# Side-chain changes in a minibinder against a GIY-YIG nuclease family protein

The target is a GIY-YIG nuclease family protein from Nitrobacteraceae.

Target sequence: MLMIAVDWYGPFNSIRSAKVVCEQNGVTDFLYLAISKDGKDKSYIGLSGNATGRLTEAHHILGGLEEGDIDLWIGLISSQSEAGRKPADAYVTHSGVLHIAEHMIAYLLETTENVSKRRNPPERSAAVFSRWFWPVAPWKRRSHRAHPKWPDFIEFDADEKFAKLTWFGGKLVKYDAEQIEGLKRD

Starting minibinder: MKDFILNDLGLDLEEDKDLIRLVTKYIAKQILKNEFGVTDRDELERRGAEIAKKILKKEFGIN

Here is the predicted structure of the unmutated complex.
Amino acid sequence: MLMIAVDWYGPFNSIRSAKVVCEQNGVTDFLYLAISKDGKDKSYIGLSGNATGRLTEAHHILGGLEEGDIDLWIGLISSQSEAGRKPADAYVTHSGVLHIAEHMIAYLLETTENVSKRRNPPERSAAVFSRWFWPVAPWKRRSHRAHPKWPDFIEFDADEKFAKLTWFGGKLVKYDAEQIEGLKRD
Amino acid sequence: MKDFILNDLGLDLEEDKDLIRLVTKYIAKQILKNEFGVTDRDELERRGAEIAKKILKKEFGIN
């Protein structure tokens, strides 16, 4: 079983401010989550494995979202473990874990601006869980998630076609196989 | 289990109690499924919760 812990830092009010903070802190491999503030409820999840190269106004999605106002969150993989394996085990490619987490979030949360990661359900079973932090030193833990739509714990079973999304405070969503297929974007 | 959750996953006993509860239950369910062949979703949830409650109390001091 694969478990992916993501520590989210935000909100950043611009692509540039997120880029500066990432560069100042040597951040090279990360997820980024953009949520529009203009009331249109737009969202996008992406990843970078080559430092801040993806954090640009020329980005085919981020640039368009920022024109209206955004909250941007930077997600760092704080751990990636499989029960019965040591942390530095054979699947040490950090980008592979980023891709799995990106896909699970895009598909199960129905991010509005993602396309390819919305076409098919994730191919691998995993759990993704999130912690939320302020984007400035000393990087204090936040008590509240980025947006009411984002659960604290996601579990997905690719074989049994089952998902469970959990929000602290008692909210729970379960998807059976038919419901998971129904999340597909044409 | 305690060492994996606190050290490998990096969860904090004081700040991450809710995550520790969910992770412990998830691990218990996966063991029931993969090592003991339990396939019924309601049984996994029920038995996973019972096992997790015992582990949480014994290993973490969490009720």

Every structure and every effect on binding described here is a computational prediction, not an experimental measurement.

## 1. F4Y

Phe4, in the binder's first helix, rests against the target's Met3 and Ser81. The calculation favors tyrosine here, and the mutant becomes the working design. Tyr4 only grazes Met3 and leaves Ser81, so the contacts do not explain the gain. Its hydroxyl may suit a partly exposed position.

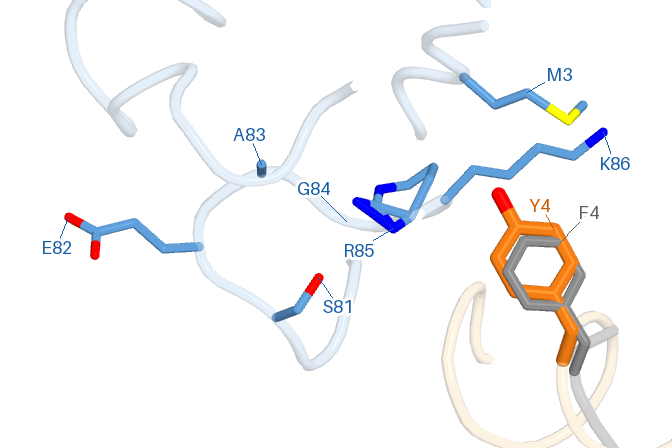
F4Y near target Met3 and Ser81, with the old side chain gray, the new one orange and target residues blue. These views use one predicted model apiece and draw its polar contacts as dashes; some don't hold up in repeat predictions, and the text doesn't count them.

## 2. E15Q/D18S

The binder's loop residue Glu15 forms a salt bridge with target Arg141, while Asp18, in the second helix, lies against target Phe168. Computed binding is essentially unchanged, and the working design stands. Gln15 scarcely reaches Arg141, and Ser18 still meets Phe168. Neither negative charge seems essential, perhaps because the binder's Asp16 also pairs with Arg141.

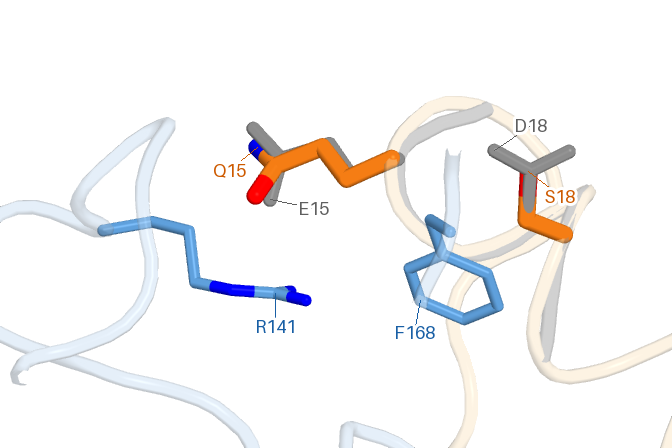
E15Q/D18S beside target Arg141 and Phe168.

## 3. D18S/I27T

The change at Asp18, next to target Phe168, is now paired with one at Ile27, which contacts target Met3 from the second helix. The modelled interface deteriorates, and neither change is kept. Ser18 retains Phe168, but Thr27 leaves Met3 and only brushes target Ala83. Binder Leu9 gains a backbone hydrogen bond to target Ser79. Since D18S was tolerated in mutant 2, the likelier cost is the smaller, more polar threonine giving up hydrophobic contact with methionine.

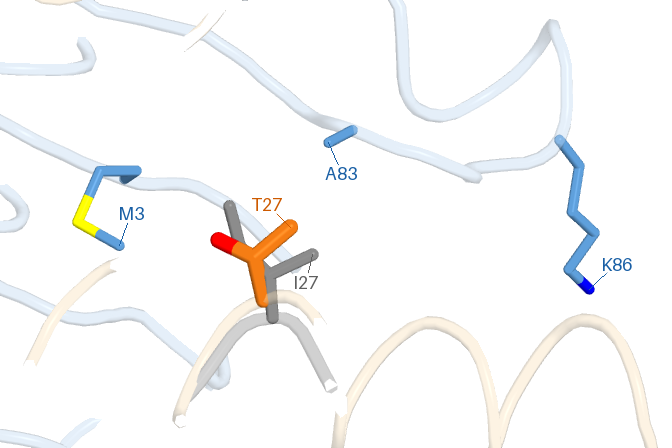
I27T with target Met3, Ala83 and Lys86.

## 4. L19D/L22V

Both leucines belong to the binder's second helix. Leu19 sits against target Phe129, Arg131 and Phe168, and Leu22 against Phe153, Thr166 and Phe168. This mutant is strongly disfavored by the calculation and is set aside. No reliable bound arrangement emerges. Burying a charged aspartate among aromatic rings is probably costly, although valine, a poorer helix former than leucine, may contribute.

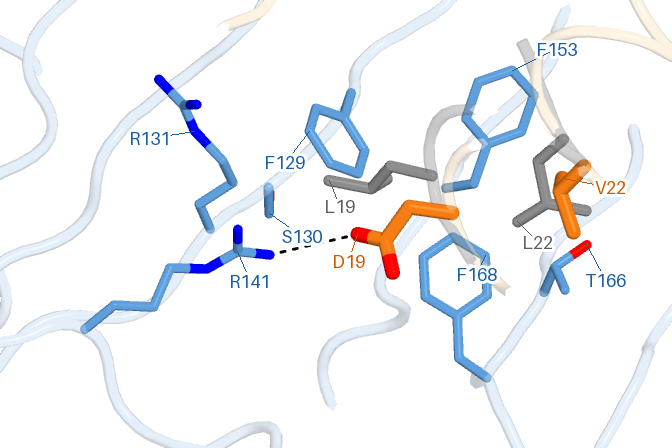
L19D/L22V among target residues including Phe129, Arg131, Phe153 and Phe168.

## 5. V23S/R41L

Val23, in the second helix, touches target Met3 and Phe129. Arg41, in the third, lies on target Phe162 and hydrogen-bonds to the backbone of Glu160 and Lys161. Computed binding goes up, making this the working design. Ser23 only skims Met3, Phe129 and Phe153, while Leu41 keeps Phe162 without the hydrogen bonds. These thinner contacts offer no clear explanation, and neither change can be credited alone.

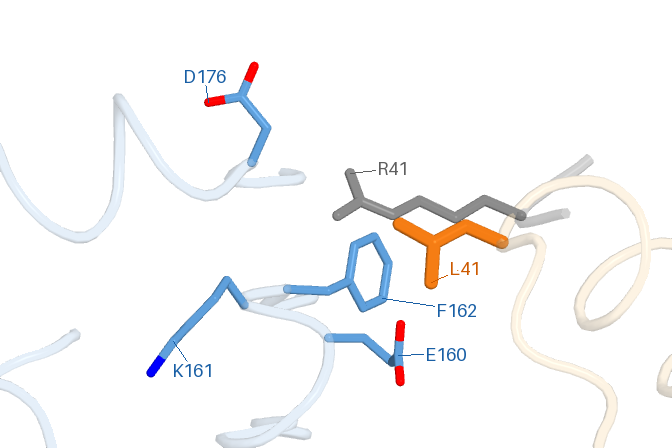
R41L near target Glu160, Lys161, Phe162 and Asp176.

## 6. D8F/S23V

Asp8, in the first helix, makes a backbone hydrogen bond to target Ser79, and Ser23 lightly touches target Met3, Phe129 and Phe153. The calculation disfavors the pair, so the working design keeps Asp8 and Ser23. Phe8 leans on target Ser81 without that hydrogen bond, and Val23 regains its packing with Met3 and Phe129. A large ring may fit poorly beside this polar target loop, or position 23 may prefer the smaller serine.

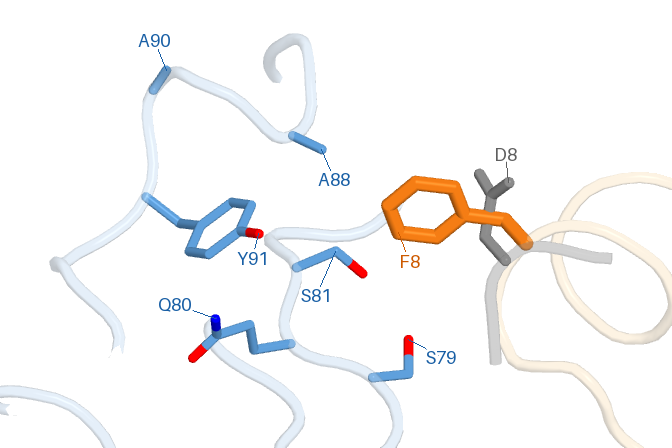
D8F beside target Ser79, Gln80 and Ser81.

## 7. L9I/K33H

Leu9, in the first helix, nestles against target Met3 and Phe129. Lys33, in the second, forms salt bridges with target Asp157 and Asp159. Computed binding goes down sharply, and both changes are dropped. Ile9 keeps the same partners and adds a backbone hydrogen bond to Ser79, while His33 instead touches and hydrogen-bonds to target Glu160. A short, mostly neutral histidine is plausibly a poor substitute for lysine at this acidic loop, though isoleucine's branching could also matter.

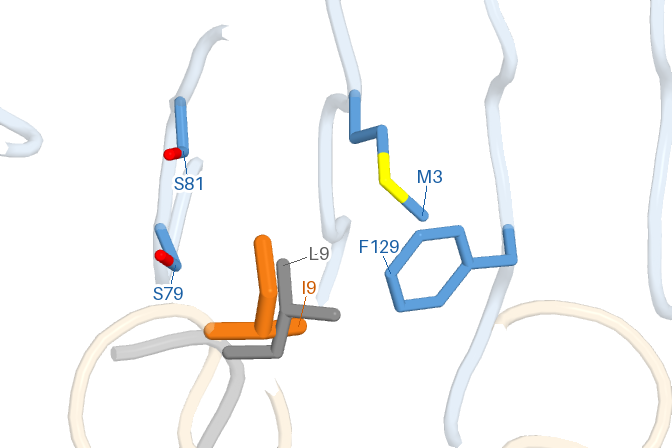
L9I with target Met3, Ser79, Ser81 and Phe129.

## 8. L11Y

Leu11, in the loop between the binder's first two helices, contacts target Phe129. With tyrosine, the modelled interface deteriorates severely, so leucine stays. The mutant cannot be placed on the target with confidence. The longer, rigid ring probably does not fit the space that leucine fills.

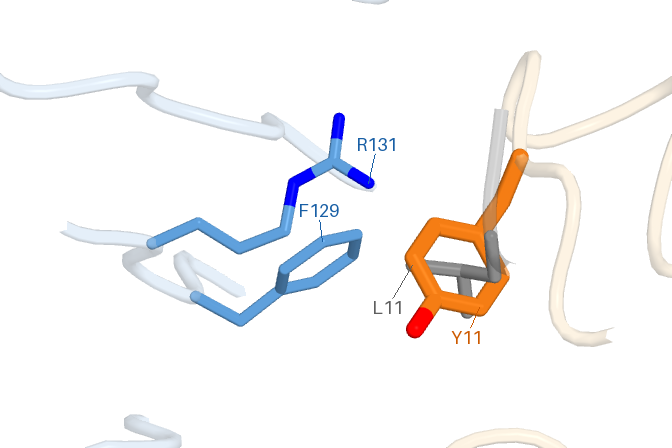
L11Y, overlaid on the earlier design's pose, near target Phe129 and Arg131.

## 9. E15I

The binder's Glu15, paired with target Arg141, is now changed alone. Isoleucine is heavily disfavored by the calculation and is not adopted. Its complex has no dependable geometry. Losing the salt bridge seems an insufficient reason, because mutant 2 tolerated glutamine. More likely, this loop position needs a polar, flexible side chain and accommodates a branched hydrophobic one badly.

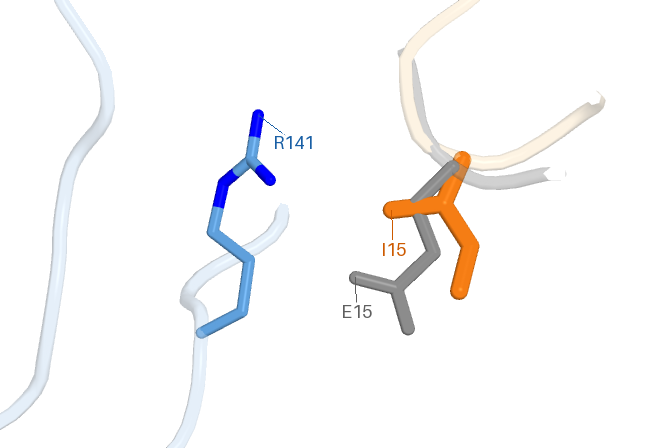
E15I, overlaid on the earlier design's pose, beside target Arg141.

## 10. L22A/L41R

The binder's Leu22 contacts target Phe153, Thr166 and Phe168, and its Leu41 lies on target Phe162. The modelled interface improves, and the mutant takes over as the working design. Ala22 still meets both phenylalanines but releases Thr166, while Arg41 reaches target Asp176 as well as Phe162. Alanine favors helices and may let this one settle closer.

Position 41 is now arginine again. Taken together, mutants 5 and 10 therefore show that V23S/L22A is favored without any change there.

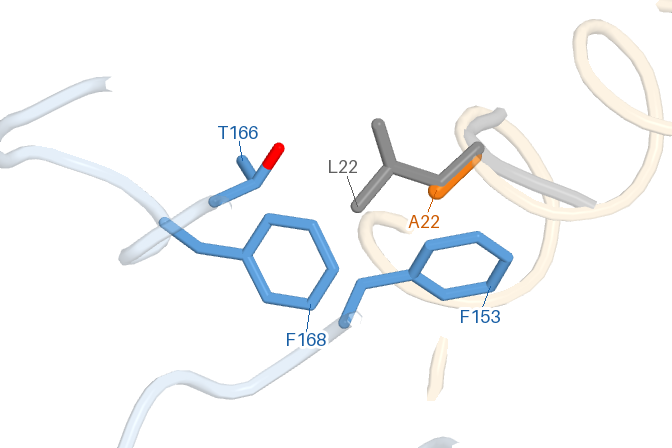
L22A facing target Phe153, Thr166 and Phe168.

## 11. L11P

Leu11, the binder's loop contact with target Phe129, is changed to proline. Computed binding goes down steeply, and the working design is retained. The calculation finds no trustworthy placement for the mutant. Proline restricts the backbone and lacks leucine's reach. With mutant 8, this suggests that the position depends on leucine's particular shape.

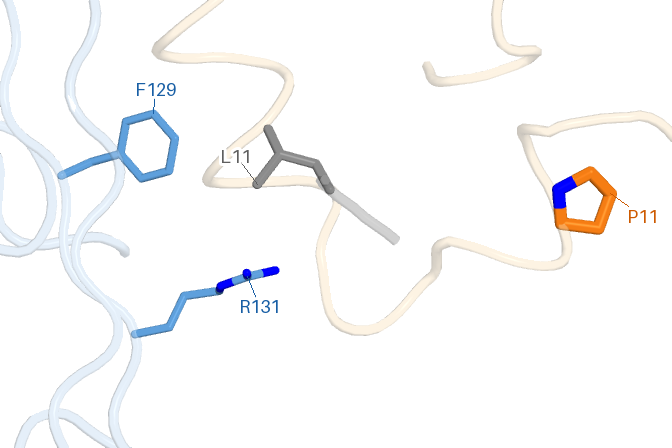
L11P, overlaid on the earlier design's pose, near target Phe129 and Arg131.

## 12. Y26R/R41H

Tyr26, in the second helix, spans target Met1, Met3, Ala127, Phe153 and Glu155, while Arg41 rests on target Phe162 and Asp176. The calculation strongly disfavors this combination, which is discarded. Arg26 gains a salt bridge with Glu155 but loses Ala127, and His41 keeps only Phe162. Binder Lys33 also comes against target Glu160. The new charge pair probably cannot replace a broad ring on this largely hydrophobic patch, though the shorter His41 may share the cost.

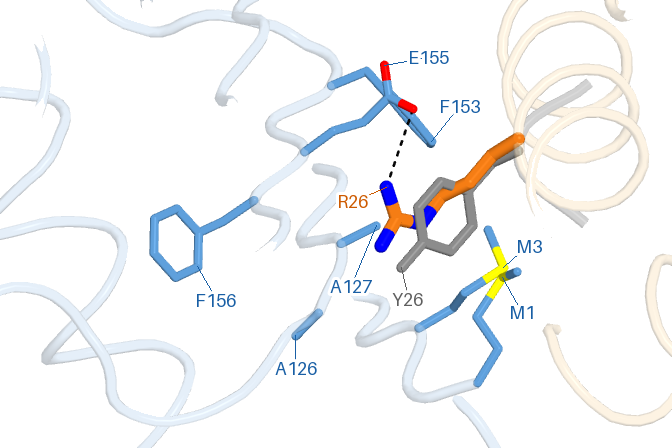
Y26R among target residues including Met1, Met3, Ala127, Phe153 and Glu155.

## 13. A22V/Y26H

The binder's Ala22 faces target Phe153 and Phe168, one helical turn from Tyr26 and its patch around target Met3 and Phe153. A large deterioration of the modelled interface follows, leaving the working design as it was. Both new residues keep the old partners, and His26 adds a hydrogen bond to target Glu155.

Elsewhere, binder Arg41 gains a hydrogen bond to the Glu160 backbone, but Ile27, Lys33 and Thr39 lose target Met1, Asp159 and Glu160, respectively. Branched valine or the smaller, more polar ring may shift how the helix sits.

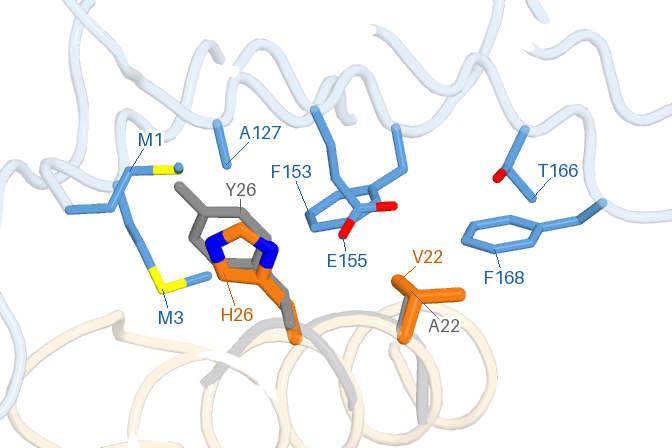
A22V/Y26H near target Met1, Met3, Phe153, Glu155 and Phe168.

## 14. D16Y/E45M

Asp16, in the second helix, forms salt bridges with target Arg131 and Arg141. Glu45, in the third, pairs with target Lys164 but lies near the like-charged Glu155. Computed binding goes down greatly, and both acids are retained. No convincing complex is predicted. Removing charge pairs at both ends of the interface likely outweighs any relief of repulsion, although the two changes cannot be separated.

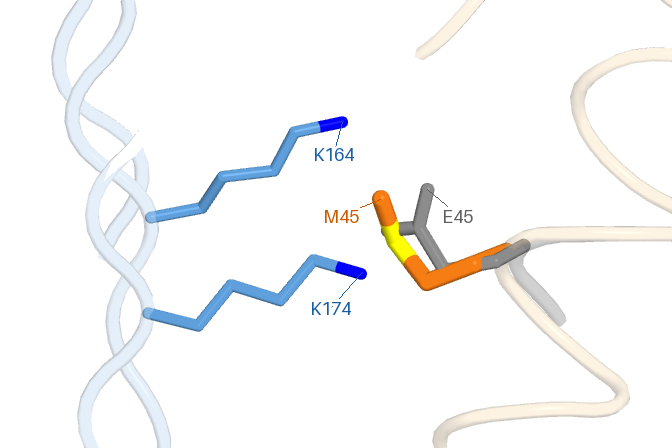
E45M, overlaid on the earlier design's pose, near target Lys164 and Lys174.

## 15. Y26M/K29N

Tyr26 covers the target patch around Met3 and Phe153. Lys29, a turn further along, forms a salt bridge with target Glu155 close to the like-charged Lys164. The mutant is strongly disfavored and is not carried forward. Met26 keeps tyrosine's partners, but Asn29 makes no stable contact.

Binder Ile27, Lys33 and Thr39 lose the same contacts as in mutant 13, while Leu9 gains a backbone hydrogen bond to target Ser79 and Lys33 touches Glu160. The lost salt bridge, the missing flat ring or both may be responsible.

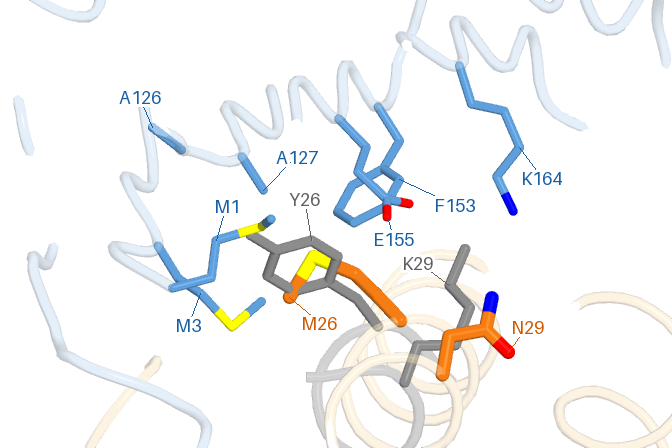
Y26M/K29N near target Met1, Met3, Phe153, Glu155 and Lys164.

## What the predictions favor

The best design is mutant 10, which differs from the start by F4Y/L22A/V23S. Its interface is confidently modelled, and its computed binding is far better than the starting design's.

Final sequence: MKDYILNDLGLDLEEDKDLIRASTKYIAKQILKNEFGVTDRDELERRGAEIAKKILKKEFGIN

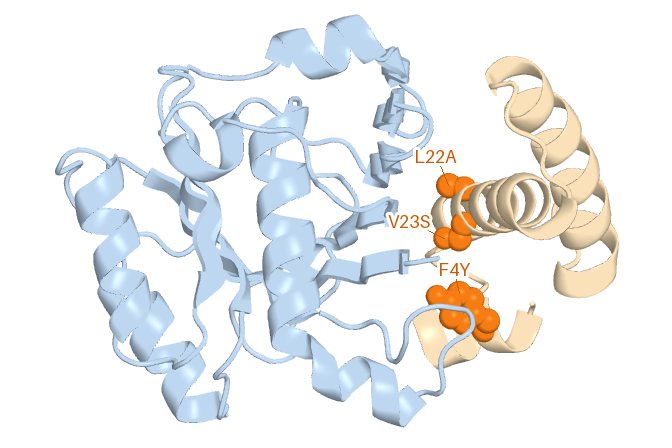
The final complex, with the target pale blue, the binder pale orange and side chains that differ from the start as orange spheres.

The predictions favor a binder that covers the target's hydrophobic strand residues Met3, Phe129 and Phe153, along with nearby Met1 and Phe168. Binder Leu9, Leu11, Leu19, Tyr26 and Ile27 supply this cover. Small residues at 22 and 23 are favored together, as is tyrosine over phenylalanine at 4. Tyrosine appears best at 26, although each alternative came with a second change.

Around this core, the favored design matches the target's charges. Binder Asp16 meets Arg131 and Arg141, Lys29 meets Glu155, Lys33 meets Asp157 and Asp159, and Glu45 meets Lys164. Position 15 appears to need polarity more than charge, position 18 tolerates serine, and both arginine and leucine at 41 can rest on target Phe162.

The clearest changes to avoid are tyrosine or proline at 11 and isoleucine at 15. Paired changes also argue against charge at 19, valine at 22, threonine at 27 and removal of the salt bridges at 16, 29, 33 and 45.